A nanobody against NreC

One arginine stood out on this largely helical face of the oxygen regulatory protein NreC, with the starting nanobody's CDR3 crowded around it.

Target sequence: MATNDAVFSPRLAGFVLDAFSGSIDVASIDEDLDRLSQREREVMKLIARGYSYKEVAKELFISIKTVETHVSSVLRKLQLSNRYQLTKWATDRKLV

Starting nanobody: EVQLVESGGGLVQAGGSLRLSCVASGIFTLSYLMAWYRQPPGNERDWVATIFNDNTKYADSVKGRFTVSRDNAKNTLYLQMNSLEPEDTATYYCWDRLFEIWGQGTLVTVSS

Structure prediction before any mutation:
Amino acid sequence: MATNDAVFSPRLAGFVLDAFSGSIDVASIDEDLDRLSQREREVMKLIARGYSYKEVAKELFISIKTVETHVSSVLRKLQLSNRYQLTKWATDRKLV
Amino acid sequence: EVQLVESGGGLVQAGGSLRLSCVASGIFTLSYLMAWYRQPPGNERDWVATIFNDNTKYADSVKGRFTVSRDNAKNTLYLQMNSLEPEDTATYYCWDRLFEIWGQGTLVTVSS
Repeated sequence: MATNDAVFSPRLAGFVLDAFSGSIDVASIDEDLDRLSQREREVMKLIARGYSYKEVAKELFISIKTVETHVSSVLRKLQLSNRYQLTKWATDRKLV
Repeated sequence: EVQLVESGGGLVQAGGSLRLSCVASGIFTLSYLMAWYRQPPGNERDWVATIFNDNTKYADSVKGRFTVSRDNAKNTLYLQMNSLEPEDTATYYCWDRLFEIWGQGTLVTVSS
């Protein structure tokens, strides 16, 4: 069966997200995450959970320098200044 | 590498129940939004249920019969399926929004 990418895309997940309202706009979370690459999302999640850069590097089989590059890119894309703001950003949105 | 592994499928008589499990691999916990989909034989994959933190939503065809839940300590997403009907026959997949990954699926066959 040929896979219909639109059926399994984030837009279908966004359909179910539209029903939620609160202090944090769910559509805004979805939009922010779409700016991040898959690897950036992995790094973001682990950093927000309290992993050190060294631990992240080990778990993802990449260098610490590469982790630093990903963290910098995440911070820039989310308009955040440091890892503590990233942790707060992720925690406020319940991504951890 | 993030992976999802479904289990708990099998053959069940109409009216019966099954509980499916989806375990997230390694150091990654279940994400803020997880969903169940199903693909009936010869058909496209259809949305079944979503859990967003503590909030749940269900397709009309399964409301009242299926319940999604999560156990963060076990890093496992569940789908409790009750009052099963032959139309529920499908391969069931879990899906993770954060990483946009699917599990390999678990087959549920409901016989009349």

That arginine was the target's R41. Numbering runs sequentially along each chain, not by an antibody scheme. Every replacement was made in the nanobody, on the running best. All structures and binding effects were computed, not measured.

1. The predicted binding call for F28Y with R97D was a loss. The mutant had no reliable pose. In CDR1, F28 had packed against the target's E42, L46 and L60, while R97 in CDR3 had formed salt bridges with D30 and D34. An aspartate facing those acids was probably repelled, though the added hydroxyl at 28 may also have mattered.

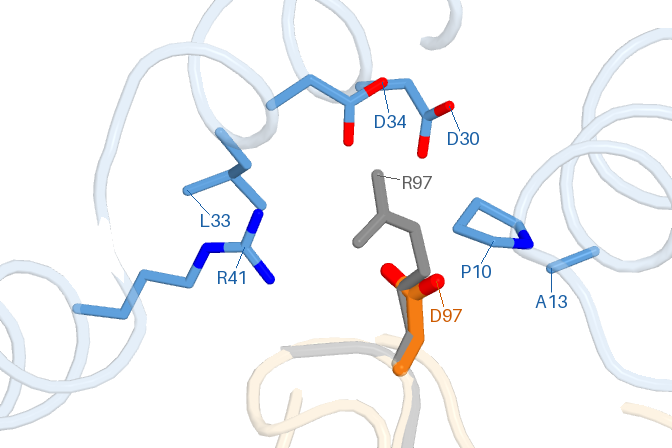
R97D, overlaid on the earlier pose near the target's D30, D34 and R41, with the old side chain gray, the new one orange and target residues blue. Only one of the repeated predictions is pictured each time, with dashes for its possible hydrogen bonds; the discussion ignores those that don't recur across predictions.

2. With F28Y, T50H, K57M and R97N, the binder was expected to bind far less avidly than the running best. No dependable pose emerged. In CDR2, T50 had made no steady contact and K57 had lain against the target's A19 and F20. Neutral asparagine could not supply R97's salt bridges, one possible cause among several.

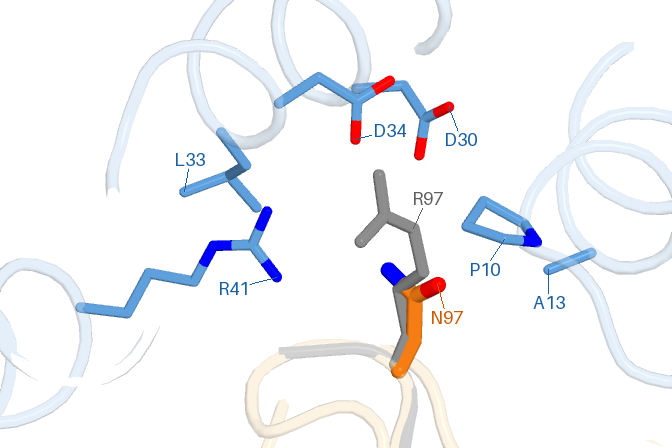
R97N, overlaid on the earlier pose near the target's D30, D34 and R41.

3. Swapped into the running best, I27W and L98N severely impaired predicted binding, leaving the pose uncertain. I27 had rested on the target's L46 and E59, and L98 on L33, R41 and K45. Tryptophan may have been too bulky, or asparagine too polar to lie against those side chains' hydrocarbon portions.

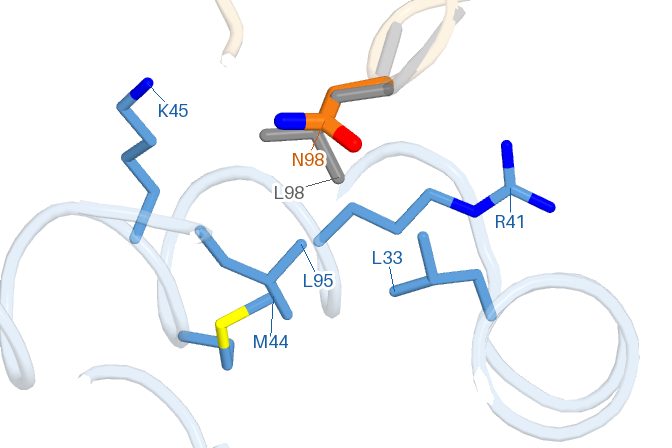
L98N, overlaid on the earlier pose near the target's L33, R41 and K45.

4. With T50V, N53R, L98S and F99I, computed binding came out weaker. The pose was unresolved. L98 and F99 had together covered the target's R41, E42 and K45, and smaller side chains plausibly covered less. N53R also put a positive charge where asparagine had touched the target's K94.

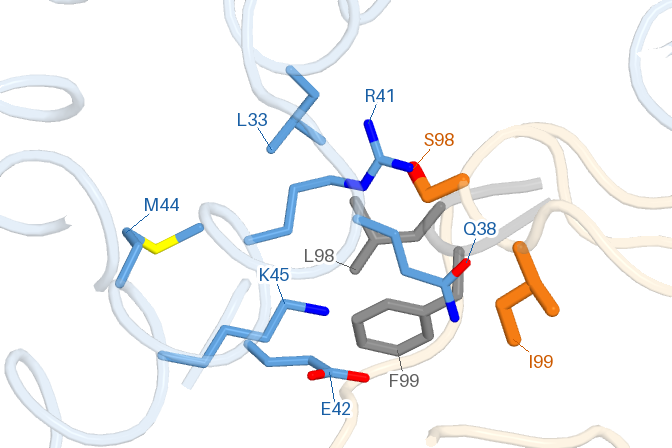
L98S and F99I near the target's R41, E42 and K45.

5. Next to the running best, the mutant with I27N, Y32W, F52M and R97Q was predicted to bind far worse. It found no convincing pose. Y32 had packed on the target's I29, L33 and L95, and F52 on F20 and V26. Changing these while making 27 polar and 97 neutral left no single culprit.

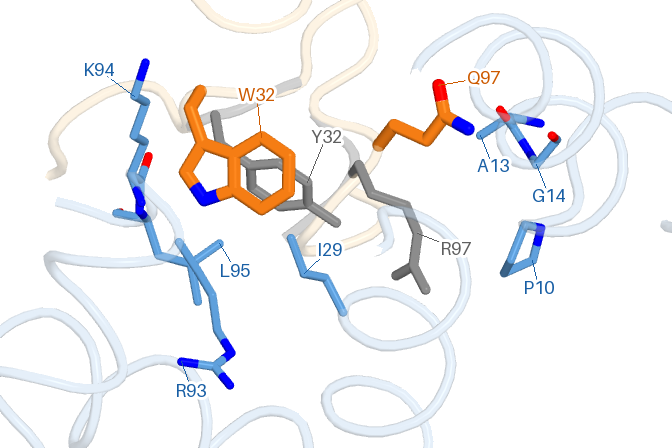
R97Q and Y32W, overlaid on the earlier pose near the target's I29, K94 and L95.

6. Together, I27V, Y32R, F52L and N55I were a predicted upgrade, and became the running best. The pose shifted. R32 left the tyrosine's hydrophobic patch to pack on the target's V96 and hydrogen-bond to its backbone, and L52 moved to K94. V27 only grazed E59 and F61, and I55 lost the asparagine's contact with F20. The binder's R97 gave up its salt bridge to D34 but escaped the like charge of R41. These mixed changes did not clearly explain the gain.

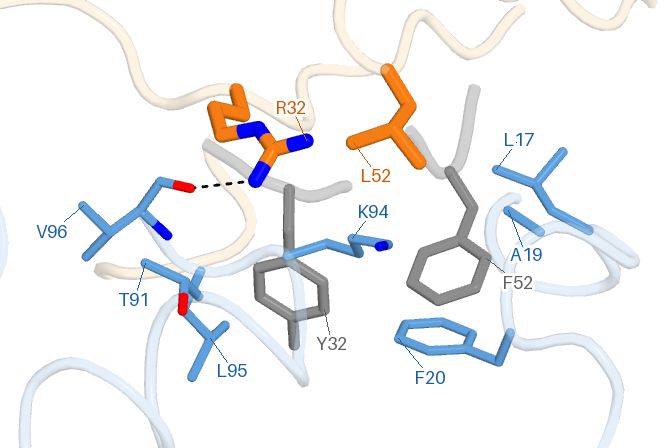
Y32R and F52L near the target's F20, K94 and V96.

7. The computed call for R32K with L98G was a heavy loss. No pose could be trusted. Lysine kept the charge but lacked arginine's broad hydrogen-bonding head, possibly needed at the target's V96. Glycine removed the side chain that had packed on the target's K45 and L95, and may have loosened CDR3.

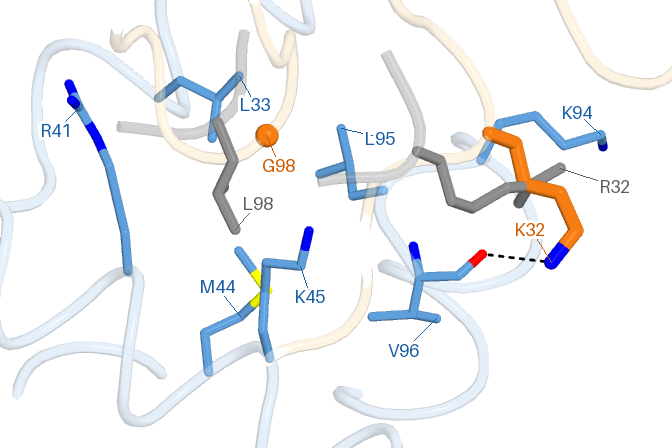
R32K and L98G near the target's K45, L95 and V96.

8. With L33Y and L52R, the binder was expected to bind more avidly, and both were carried forward. The binder's L33 had made no steady contact; in a newly shifted pose, Y33 hydrogen-bonded to the target's D18, packed on D18 and K94, and paired backbones with K94. R52 kept the leucine's packing on K94 and added a salt bridge to D18. Offering that carboxylate a hydrogen-bond donor and a countercharge probably helped. The binder's V27 also settled onto the target's L46 and E59, though R32 stopped packing on V96.

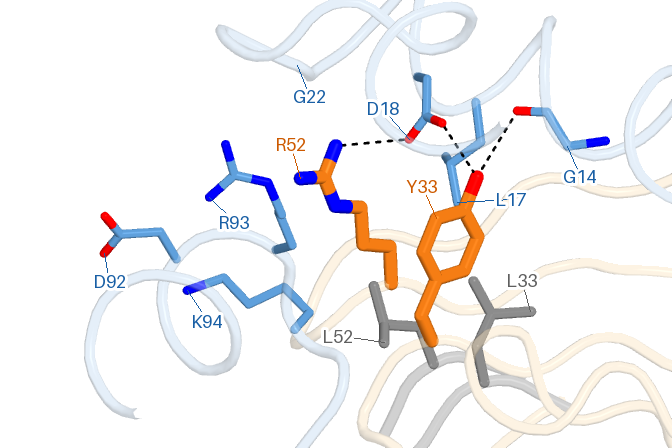
L52R and L33Y near the target's L17, D18 and K94.

9. Introducing V27M, F28A, T50I and F99T sharply impaired modelled binding and left no well-defined pose. V27 had packed on the target's L46 and E59, and T50 by now touched L17. F28 and F99 both lay against the target's E42, so removing both rings likely stripped much of the packing from that helix.

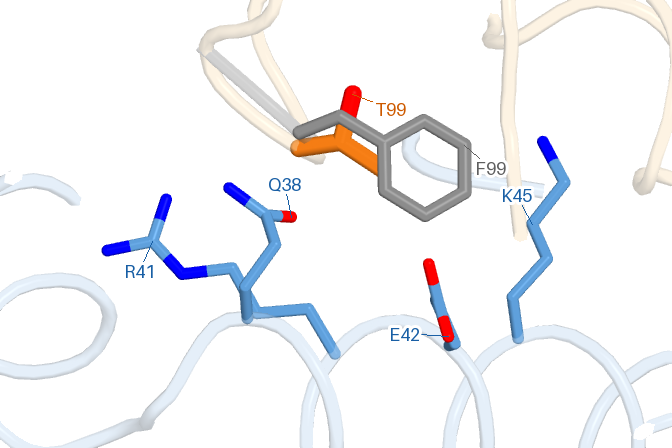
F99T, overlaid on the earlier pose near the target's R41, E42 and K45.

10. With N53D and I55R, predicted binding came out stronger, giving a new running best. D53 packed on the target's K94 as asparagine had, but added a salt bridge. R55 merely brushed S21, where isoleucine had no steady partner. The new charge pair seemed the likelier cause, although it was not tested alone.

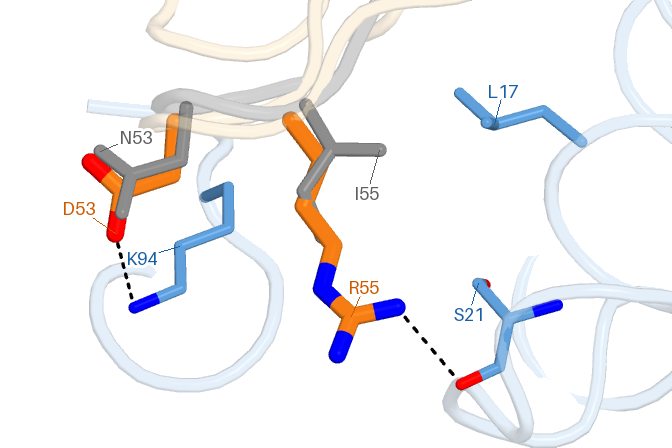
N53D and I55R near the target's L17, S21 and K94.

11. Against the running best, the mutant with Y33H, R52L, K57R and E100D was computed to bind worse. H33 scarcely reached the target's K94, and L52 packed on A19, F20 and K94, so neither held D18 any longer. R57 lost the lysine's packing on V16, L17 and F20, and the shorter D100 lost the glutamate's salt bridges to R11 and R41. Any of these could have contributed.

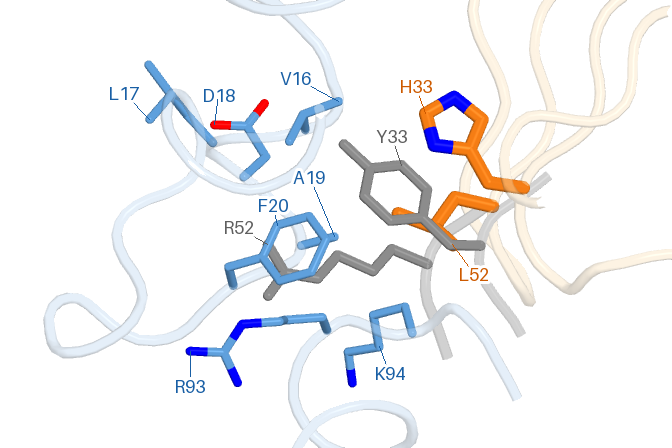
R52L and Y33H near the target's D18, F20 and K94.

12. D53N with K57H amounted to a predicted downgrade. N53 still touched the target's K94, but without a salt bridge. H57 only skimmed L17, apparently unable to lie along V16, L17 and F20 as lysine's long chain had. The framework residues R45 and W102 also came off the target's F8.

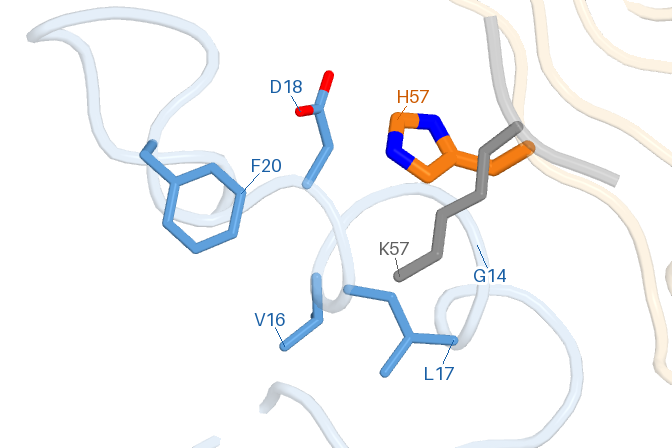
K57H near the target's V16, L17 and F20.

13. The modelled call for V27I, Y33L, R52F and R55I was a large loss. The pose moved, leaving I27 barely against the target's E59 and the binder's L33 barely against L17. F52 and I55 packed on the target's F20, but the bonds to D18 and the backbone pairings with K94 were gone. Extra hydrophobic contact seemed a poor substitute for them.

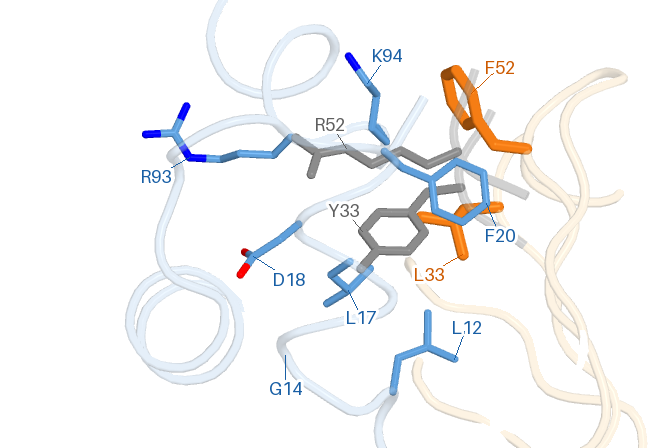
R52F and Y33L near the target's D18, F20 and K94.

14. With V27I and D53N, the binder was expected to bind less avidly. I27 packed on the target's L46 and E59, as valine had, but without the backbone hydrogen bond to R49. N53 again gave up the salt bridge to K94. This fitted a role for the charge at 53, without separating the two replacements.

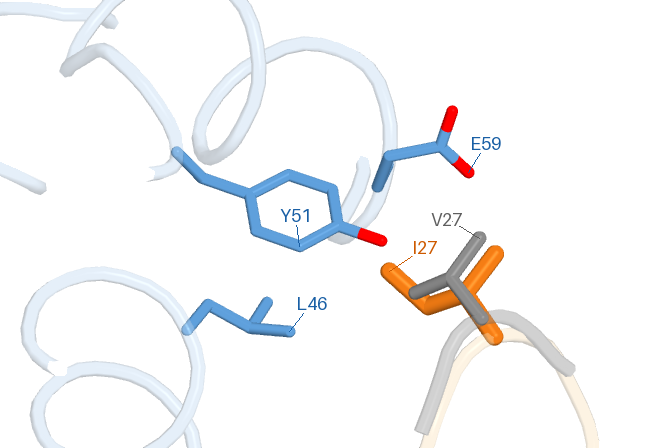
V27I near the target's L46, Y51 and E59.

15. Placed in the running best, R55W and R97H greatly impaired predicted binding, and no credible pose remained. R55 had hardly touched the target, whereas R97 had formed a salt bridge with D30 and packed on L95. A shorter, mostly neutral histidine probably could not do the same, though tryptophan's bulk could not be excluded.

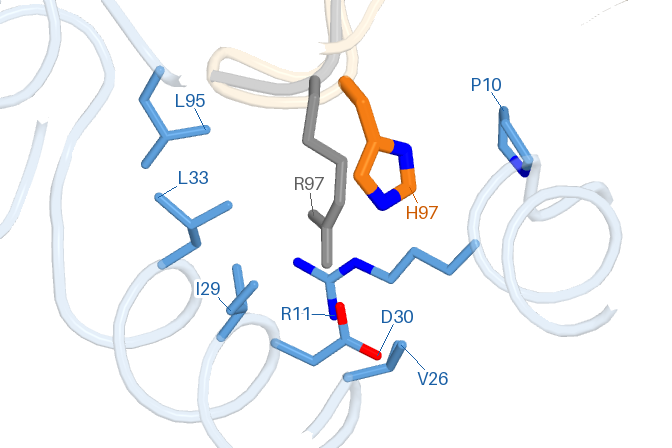
R97H, overlaid on the earlier pose near the target's R11, D30 and L95.

16. With V27I and E100D, computed binding came out far weaker. I27 again kept its packing but lacked the backbone bond to the target's R49. E100 had bridged the target's R11 and R41; D100, one methylene shorter, held only R11. The binder's Y37 also lost its contacts with F8 and P10. Shorter reach was a plausible cause, but the contacts did not fully explain so large a drop.

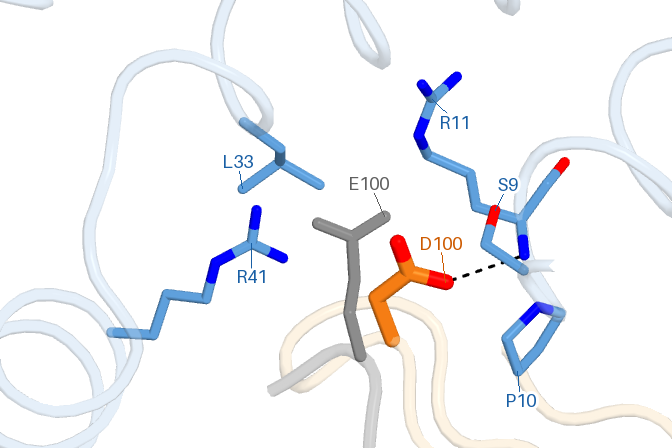
E100D near the target's P10, R11 and R41.

The best design overall was mutant 10, which carried I27V, Y32R, L33Y, F52R, N53D and N55R. It was predicted to bind far better than the start, with a confidently modelled interface.

Final nanobody: EVQLVESGGGLVQAGGSLRLSCVASGVFTLSRYMAWYRQPPGNERDWVATIRDDRTKYADSVKGRFTVSRDNAKNTLYLQMNSLEPEDTATYYCWDRLFEIWGQGTLVTVSS

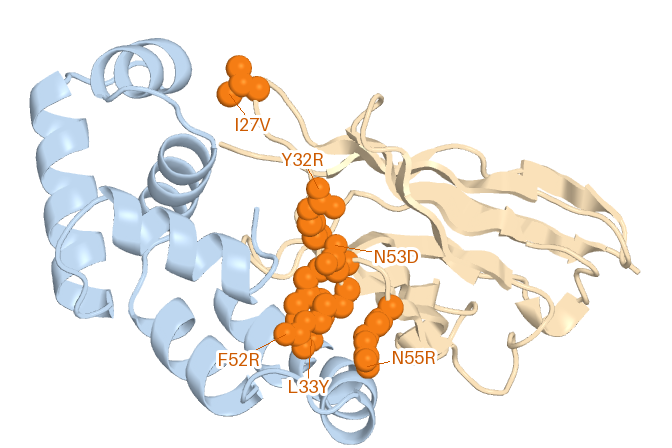
The whole final complex, with the target pale blue, the binder pale orange and side chains that differ from the start as orange spheres.

Because replacements always came in groups, each position's preference remains an inference. The predictions favored polar partners for the target's D18 and K94: tyrosine at binder position 33, arginine at 52 and aspartate at 53, with R32 pairing its backbone with K94. They also favored arginine at 97 facing the target's D30, and glutamate at 100, long enough to reach both R11 and R41.

For packing, they favored valine at 27, phenylalanine at 28 and 99, and leucine at 98 along the target's helix from R41 to L46. Binder residues T50 and K57 lay against the target's L17, while framework Y37, R45 and W102 covered F8. Position 55 made little contact.

The changes to avoid, by these predictions, were removing the charge at 53 or 97, shortening the acid at 100, shrinking 28, 98 or 99 or making them more polar, and trading D18's polar partners for hydrophobic side chains.